# Mutating a nanobody against a HAD family phosphatase

The target is a HAD family phosphatase from Aggregatilinea.

Target sequence: MIKALILDFGGVIVRTEDYSPRLAWDRRLNLPPGSAERAVHGSEAWIQAQLGRLDDAAYWDAVAGALGLPPEQIPDFARDYFSGDRLNTELMDLVRGLRHERGLQTAILSNDRPQLAEKIRALGIEPLFDEIVISASLGVMKPNPRAYESVLAALHVAPEESVFVDDAPANIDGARVVGMHAIHFRENAGVRLGLESLLAEQGA

Starting nanobody, numbered sequentially along the chain: EVQLVESGGGLVQAGGSLRLSCVASGIDINIYQQAWYRQPPGNERDWVATIAADFKLYADSVKGRFTVSRDNAKNTLYLQMNSLEPEDTATYYCWDHFGDIWGQGTLVTVSS

A model of the two together, with the target as the first chain:
Amino acid sequence: MIKALILDFGGVIVRTEDYSPRLAWDRRLNLPPGSAERAVHGSEAWIQAQLGRLDDAAYWDAVAGALGLPPEQIPDFARDYFSGDRLNTELMDLVRGLRHERGLQTAILSNDRPQLAEKIRALGIEPLFDEIVISASLGVMKPNPRAYESVLAALHVAPEESVFVDDAPANIDGARVVGMHAIHFRENAGVRLGLESLLAEQGA
Amino acid sequence: EVQLVESGGGLVQAGGSLRLSCVASGIDINIYQQAWYRQPPGNERDWVATIAADFKLYADSVKGRFTVSRDNAKNTLYLQMNSLEPEDTATYYCWDHFGDIWGQGTLVTVSS
Repeated sequence: MIKALILDFGGVIVRTEDYSPRLAWDRRLNLPPGSAERAVHGSEAWIQAQLGRLDDAAYWDAVAGALGLPPEQIPDFARDYFSGDRLNTELMDLVRGLRHERGLQTAILSNDRPQLAEKIRALGIEPLFDEIVISASLGVMKPNPRAYESVLAALHVAPEESVFVDDAPANIDGARVVGMHAIHFRENAGVRLGLESLLAEQGA
Repeated sequence: EVQLVESGGGLVQAGGSLRLSCVASGIDINIYQQAWYRQPPGNERDWVATIAADFKLYADSVKGRFTVSRDNAKNTLYLQMNSLEPEDTATYYCWDHFGDIWGQGTLVTVSS
């Protein structure tokens, strides 16, 4: 019996649809295209922050240092960097329906900084999730089995009672190793179809 | 320009060994996540191994025989393949999480 739906945040719940603000900062700083994105999401500082080994101030100081960004410009840079992100409202409507109509428990399992919790509240989607598990607060990240085991324990469900959705192939593979059902996210239709198939099996 | 280039494939007899390399350019391989996948002839792409900042993970079919590793100074991901079996015949691909990019693949053929 499927009892839980567990979603990745980045690339699933929130997707970057406009990269132009990031590219504009690359130009403003006289850096190659992609420099801002590499510093924020492709750096050792990002890895350490996702493991809870850098606090917010230390993380942004590292980003600023890598880019030659004056510290006083960090707030404007961060705001612009994330300004092209869009909430996947169709997927949130699906989650709401599954909770209401099917009684599924729902959770987020994300490799991110602790500040993600505030972003989730600001997006107004926190009530849609029974559990929010962030790698930095946990001290481990996907695809480490302990990350999945942690959210399963918080929901009080067995791995085979859950469906995990993530856009990263390696994270999907990690979920399957611990015995979860998994859907590799490419688009919302794939999630709907995959869930309908799994739920149909248990409803028969 | 971001690229991953696999090498080290070839023909090997069953029981033999190969070491595959994946050299990244235009992106720094970090300690976060890289993976090896393989596509047997006429089949879907299968996961082989993942290396992450704090963990290595292997498919059951290769556990104990294959080892994933990386050298950040050389910007290179490795797959050491020992005790090869004909069922390991496939095109092997590397993948990098940050760029969400794949290499072009390197063919491994294991003869009986």

Every structure and binding outcome here comes from computation rather than experiment.

## Ile27Lys

What does Ile27Lys do in the binder's CDR1 loop? It ranks about the same. Both side chains only graze target Arg38, and the loss of contacts at binder Ile31 and Ala52 has no evident cost. The starting design remains the reference, the best so far, on which each trial builds.

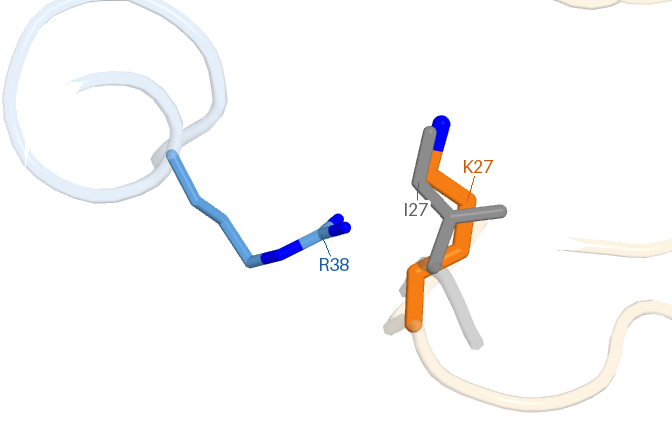
Ile27Lys beside target Arg38, with the old side chain gray, the new one orange and the target blue. These views use one predicted model apiece and draw its polar contacts as dashes; the text counts only contacts that most of the models share.

## Gly99Phe

How does CDR3 respond to Gly99Phe? The mutation is predicted to impair binding severely. Binder Gly99 has no stable target contact, yet the variant cannot be placed reliably. The loop may need glycine's flexibility or small size.

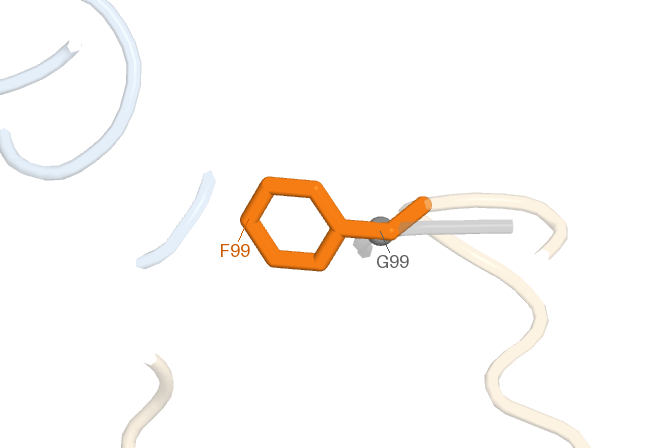
Gly99Phe laid onto the reference pose, with no target residue close enough to draw.

## Ala52Asn

What comes of Ala52Asn in CDR2? It ranks better and becomes the reference. Alanine rests against target Pro143, whereas asparagine meets target Met141 and hydrogen-bonds to the backbone of Lys142, a bond that binder Gln33 gives up. Binder Asp54 also gains contacts with target Leu51, Val140 and the Met141 backbone. The short amide probably helps seat CDR2 along this target loop.

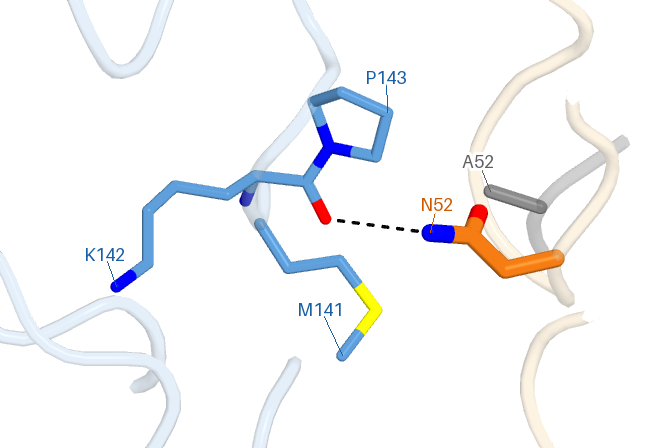
Ala52Asn with target Met141, Lys142 and Pro143.

## Asp54Gln

Does Asp54Gln change the ranking? It ranks far worse. Aspartate touches target Leu51 and Val140 and hydrogen-bonds to Asn144 and the Met141 backbone. With glutamine no dependable complex emerges, suggesting that this site needs the shorter reach or the negative charge.

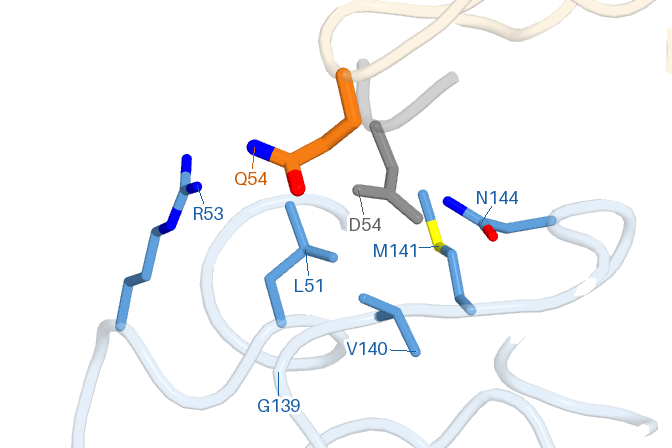
Asp54Gln among target Leu51, Val140, Met141 and Asn144.

## Ala35Trp, Asn52Asp and Phe55Asn

How do Ala35Trp, Asn52Asp and Phe55Asn fare together? They are computed to be highly unfavorable, leaving the binder's placement uncertain. Binder Ala35 has no lasting target contact, but the set also replaces the amide bonded to target Lys142 and the ring against target Asn144 and Pro145. No single mutation can be blamed.

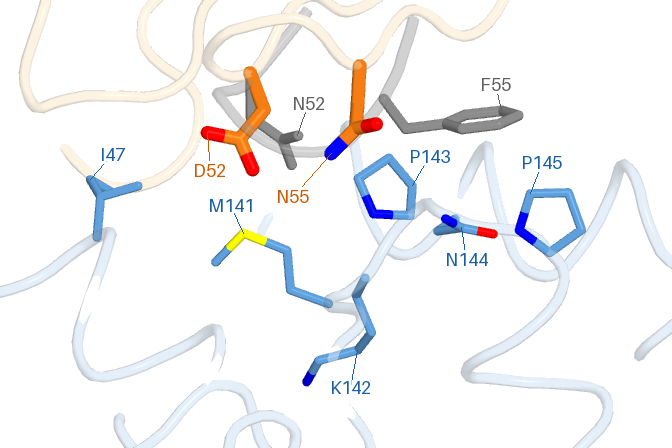
Asn52Asp and Phe55Asn laid onto the reference pose, along target Met141 to Pro145.

## Phe55Ile

What is the effect of Phe55Ile? It is predicted to improve binding greatly and joins the reference. Isoleucine keeps the contact with target Asn144 but not Pro145. Elsewhere, binder Ile31 reaches target Gly42, binder Tyr32 hydrogen-bonds to target Gln50, and binder Leu57 leaves target Val177. The local contacts do not explain the gain; a smaller hydrophobic group may let the whole binder settle differently.

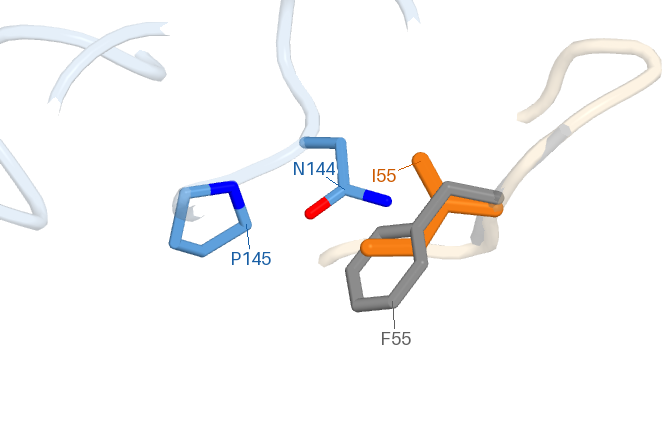
Phe55Ile beside target Asn144 and Pro145.

## Ile31Leu, Gln33Met and Thr50Ile

What follows from combining Ile31Leu, Gln33Met and Thr50Ile? The design ranks better, and all three enter the reference. Binder residue 31 shifts from target Gly42, Ser43 and Ile47 to Ser43 and Glu44. Binder residue 33 trades a hydrogen bond to target Asn171 for packing against Pro143 and Ala170, which binder residue 50 touches before and after.

Better hydrophobic cover of that patch is a plausible reason, though no mutation is isolated. The gain comes despite binder Asp46 nearing the like charge of target Asp173 and binder His97 loosening from target Ala168.

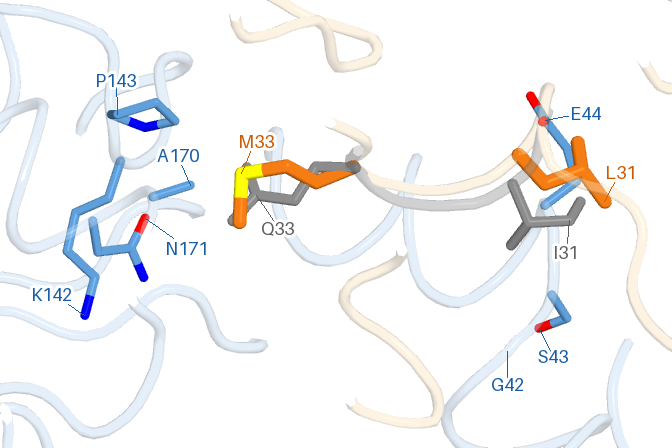
Ile31Leu and Gln33Met with target Ser43, Glu44, Pro143, Ala170 and Asn171.

## Ile50Ser

Where does Ile50Ser rank? It ranks far worse, with no trustworthy binding arrangement. Isoleucine covers target Pro143 and Ala170, as threonine does in the previous reference. Serine lacks their branching and methyl groups, so it probably offers too little nonpolar surface.

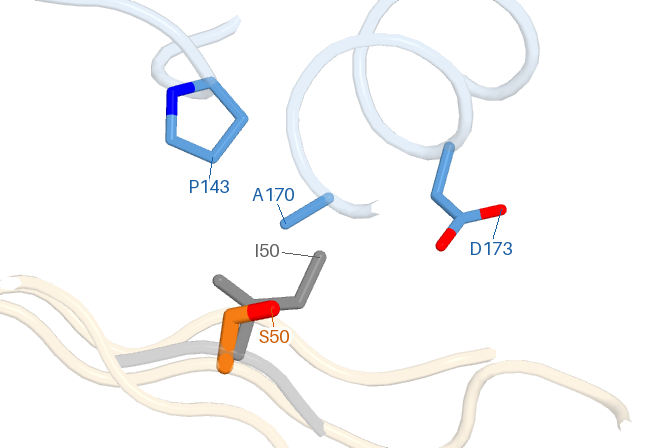
Ile50Ser laid onto the reference pose, near target Pro143, Ala170 and Asp173.

## Asn52Trp, His97Val and Phe98His

What happens with Asn52Trp, His97Val and Phe98His? Together they are predicted to impair binding sharply, and the complex is poorly defined. Binder His97 only skims target Ala168, but binder Asn52 bonds to the target backbone and binder Phe98 lies across target Glu37, Arg38, His41 and Gly42. Crowding at 52 or a more polar ring at 98 could be responsible.

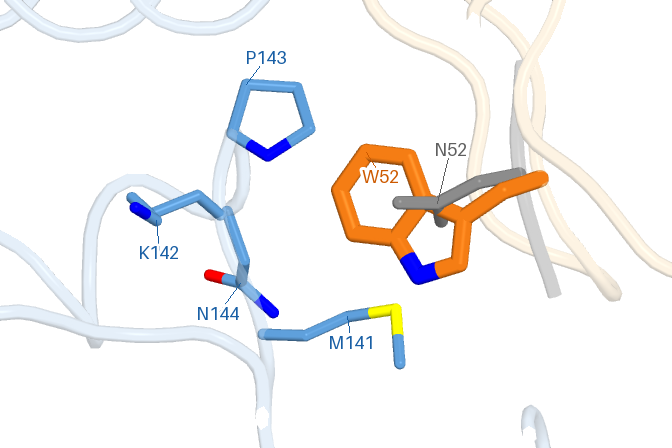
Asn52Trp laid onto the reference pose, beside target Met141 to Asn144.

## Met33Ser

How does Met33Ser compare with the reference? It is computed to be strongly unfavorable. Methionine spans target Pro143 and Ala170, while serine hardly reaches Pro143. Binder His97 regains target Ala168, which apparently cannot replace the lost hydrophobic packing.

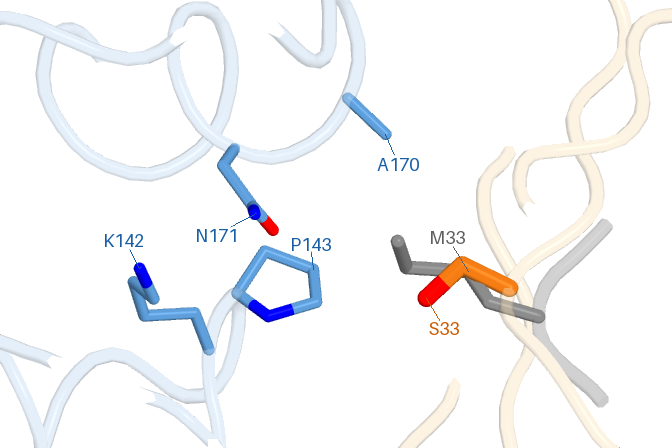
Met33Ser with target Lys142, Pro143, Ala170 and Asn171.

## Ile50Phe, Asn52Ser and Ala53Gly

What do Ile50Phe, Asn52Ser and Ala53Gly do to CDR2? The variant ranks far worse and has no reliable orientation. Phenylalanine may crowd target Pro143 and Ala170, and serine may fall short of the target's Lys142 backbone. Glycine, replacing an alanine that brushes target Ile47 and Leu51, may loosen the loop. These possibilities cannot be separated.

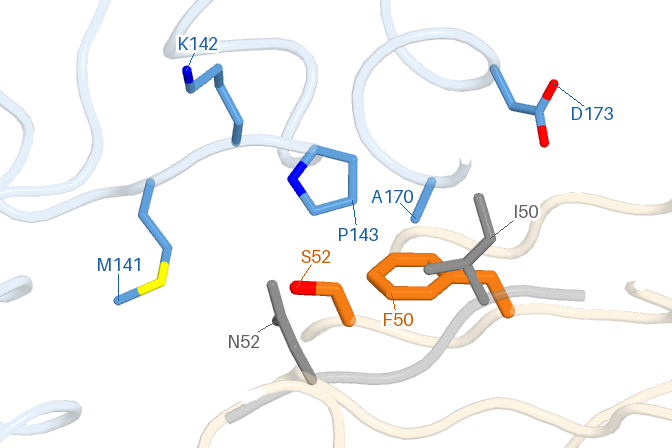
Ile50Phe and Asn52Ser near target Met141, Lys142, Pro143 and Ala170.

## Tyr32Phe, Ile50Thr and Ala53Val

How does the set Tyr32Phe, Ile50Thr and Ala53Val perform? It is predicted to impair binding. Phenylalanine keeps tyrosine's contact with target Gly42 and valine engages target Ile47, but threonine only grazes target Pro143 and Ala170. Binder Asn52 and Asp54 also lose their packing against target Met141 and Leu51, respectively. A looser CDR2 may outweigh the relief of moving binder Asp46 away from target Asp173.

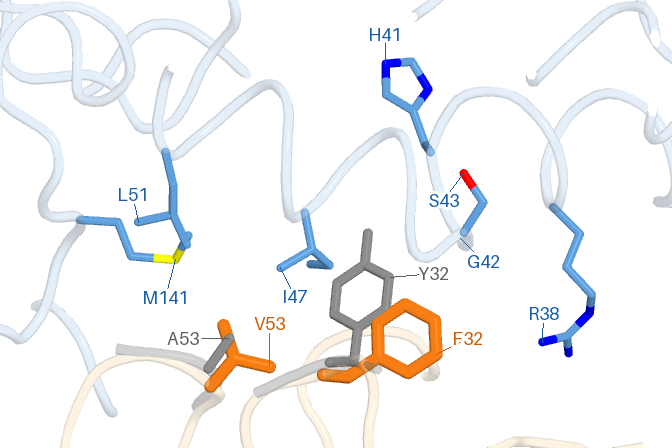
Tyr32Phe and Ala53Val with target Gly42, Ile47, Leu51 and Met141.

## Tyr32Gln

What does Tyr32Gln bring? The ranking is essentially unchanged, so the reference keeps tyrosine. Glutamine preserves the contact with target Gly42 and adds a hydrogen bond to its backbone. An aromatic ring therefore seems dispensable here, and an extra hydrogen bond does not guarantee a gain.

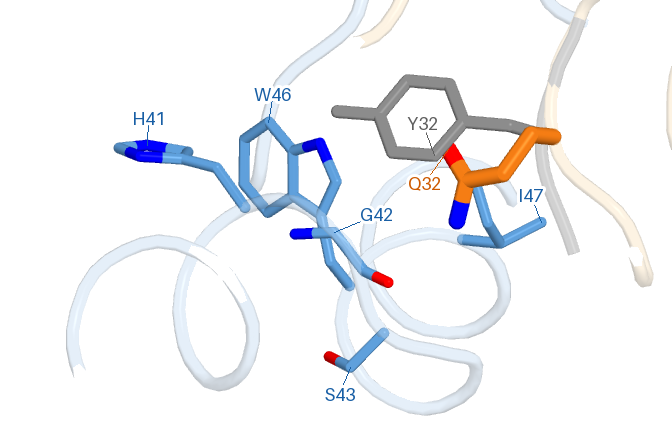
Tyr32Gln near target His41, Gly42, Trp46 and Ile47.

## Asp28Pro, Tyr32Phe and Ile50Thr

What results from Asp28Pro, Tyr32Phe and Ile50Thr? The combination is computed to be unfavorable. Binder residue 28 has no persistent target contact in either form, and phenylalanine still meets target Gly42. Threonine holds target Pro143 but loses Ala170. Thinner cover of this patch would fit both Ile50Thr variants, although they also share Tyr32Phe.

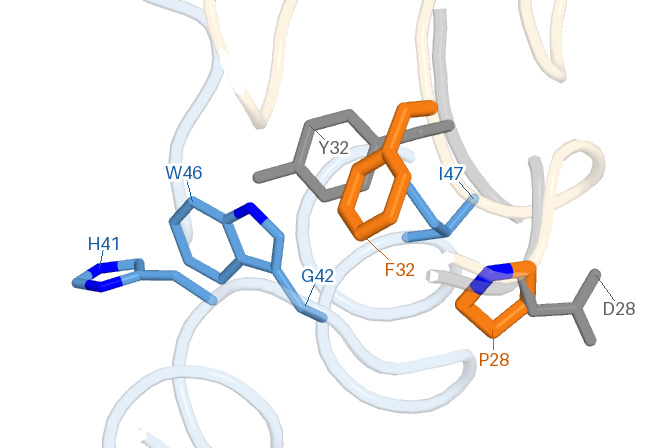
Tyr32Phe and Asp28Pro with target His41, Gly42, Trp46 and Ile47.

## Trp95Met

How does Trp95Met in CDR3 turn out? It ranks far worse, and no convincing complex is modelled. Tryptophan lies against target Pro169 and Ala170, and a narrow, flexible methionine probably cannot replace its broad, rigid face.

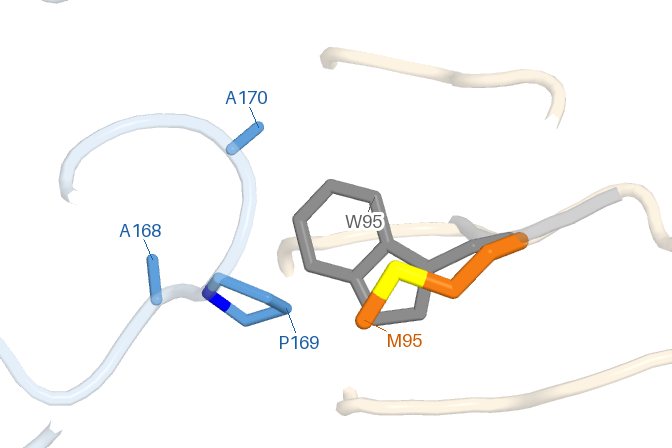
Trp95Met laid onto the reference pose, beside target Ala168, Pro169 and Ala170.

## Ile50Glu

What difference does Ile50Glu make? It is predicted to impair binding heavily, leaving the binding geometry unresolved. In isoleucine's place, glutamate would put a negative charge against the target's nonpolar Pro143 and Ala170 and near its Asp173. Both burial and repulsion are likely costs.

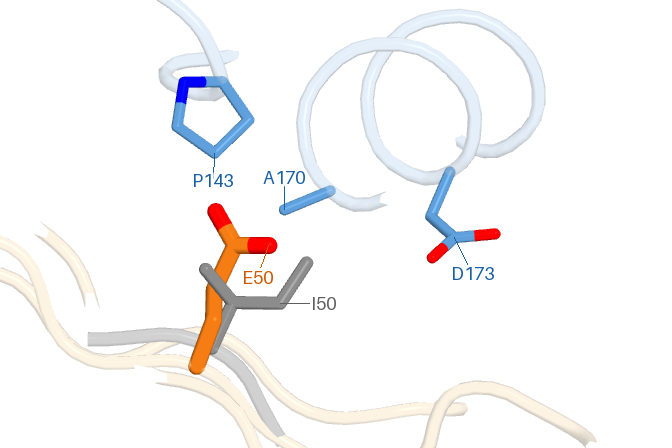
Ile50Glu laid onto the reference pose, near target Pro143, Ala170 and Asp173.

## Leu57Phe

How does the design respond to Leu57Phe? The mutation is computed to be very unfavorable, with no well-defined fit. Leucine sits against target Pro143 and Pro145. Phenylalanine is also hydrophobic, so its size or shape is the likelier problem.

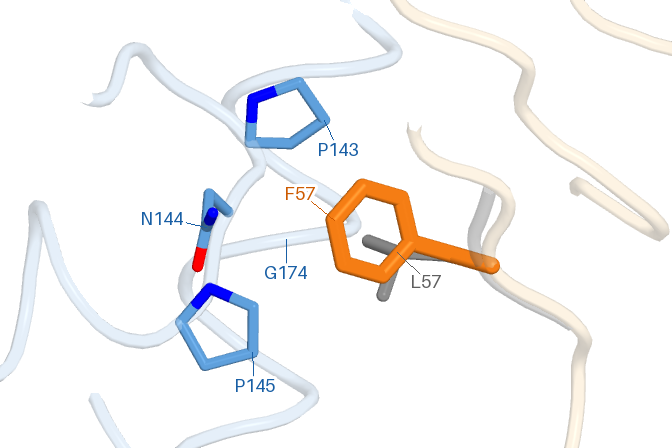
Leu57Phe laid onto the reference pose, near target Pro143, Pro145 and Gly174.

## What this target wants from a binder

The best design carries Ile31Leu, Gln33Met, Thr50Ile, Ala52Asn and Phe55Ile. It ranks far better than the start, and its interface is predicted with confidence.

Final sequence: EVQLVESGGGLVQAGGSLRLSCVASGIDINLYMQAWYRQPPGNERDWVAIINADIKLYADSVKGRFTVSRDNAKNTLYLQMNSLEPEDTATYYCWDHFGDIWGQGTLVTVSS

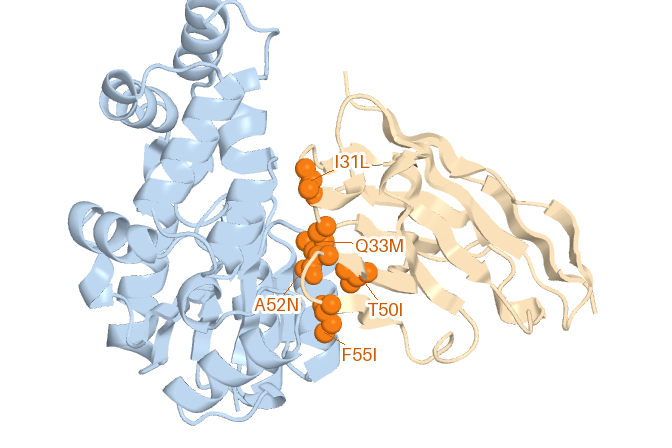
The final complex, with the target pale blue, the binder pale orange and side chains that differ from the start as orange spheres.

The predictions favor fitted hydrophobic side chains at the center: binder Met33 and Ile50 over target Pro143 and Ala170, binder Leu57 by target Pro143 and Pro145, and binder Trp95 on target Pro169 and Ala170. Along the target loop from Met141 to Asn144, they favor short hydrogen-bonding groups, binder Asn52 and Asp54, with isoleucine rather than phenylalanine at 55.

Around this center, binder Leu31, Tyr32 and Phe98 meet the target stretch from Glu37 to Glu44, with glutamine also tolerated at 32. The binder's framework Tyr37 and Trp47 engage target Asp173, though neither is tested.

On the binder, the predictions argue against serine at 33 or 50, a negative charge at 50, glutamine at 54, methionine at 95, and a bulky ring at 57 or 99.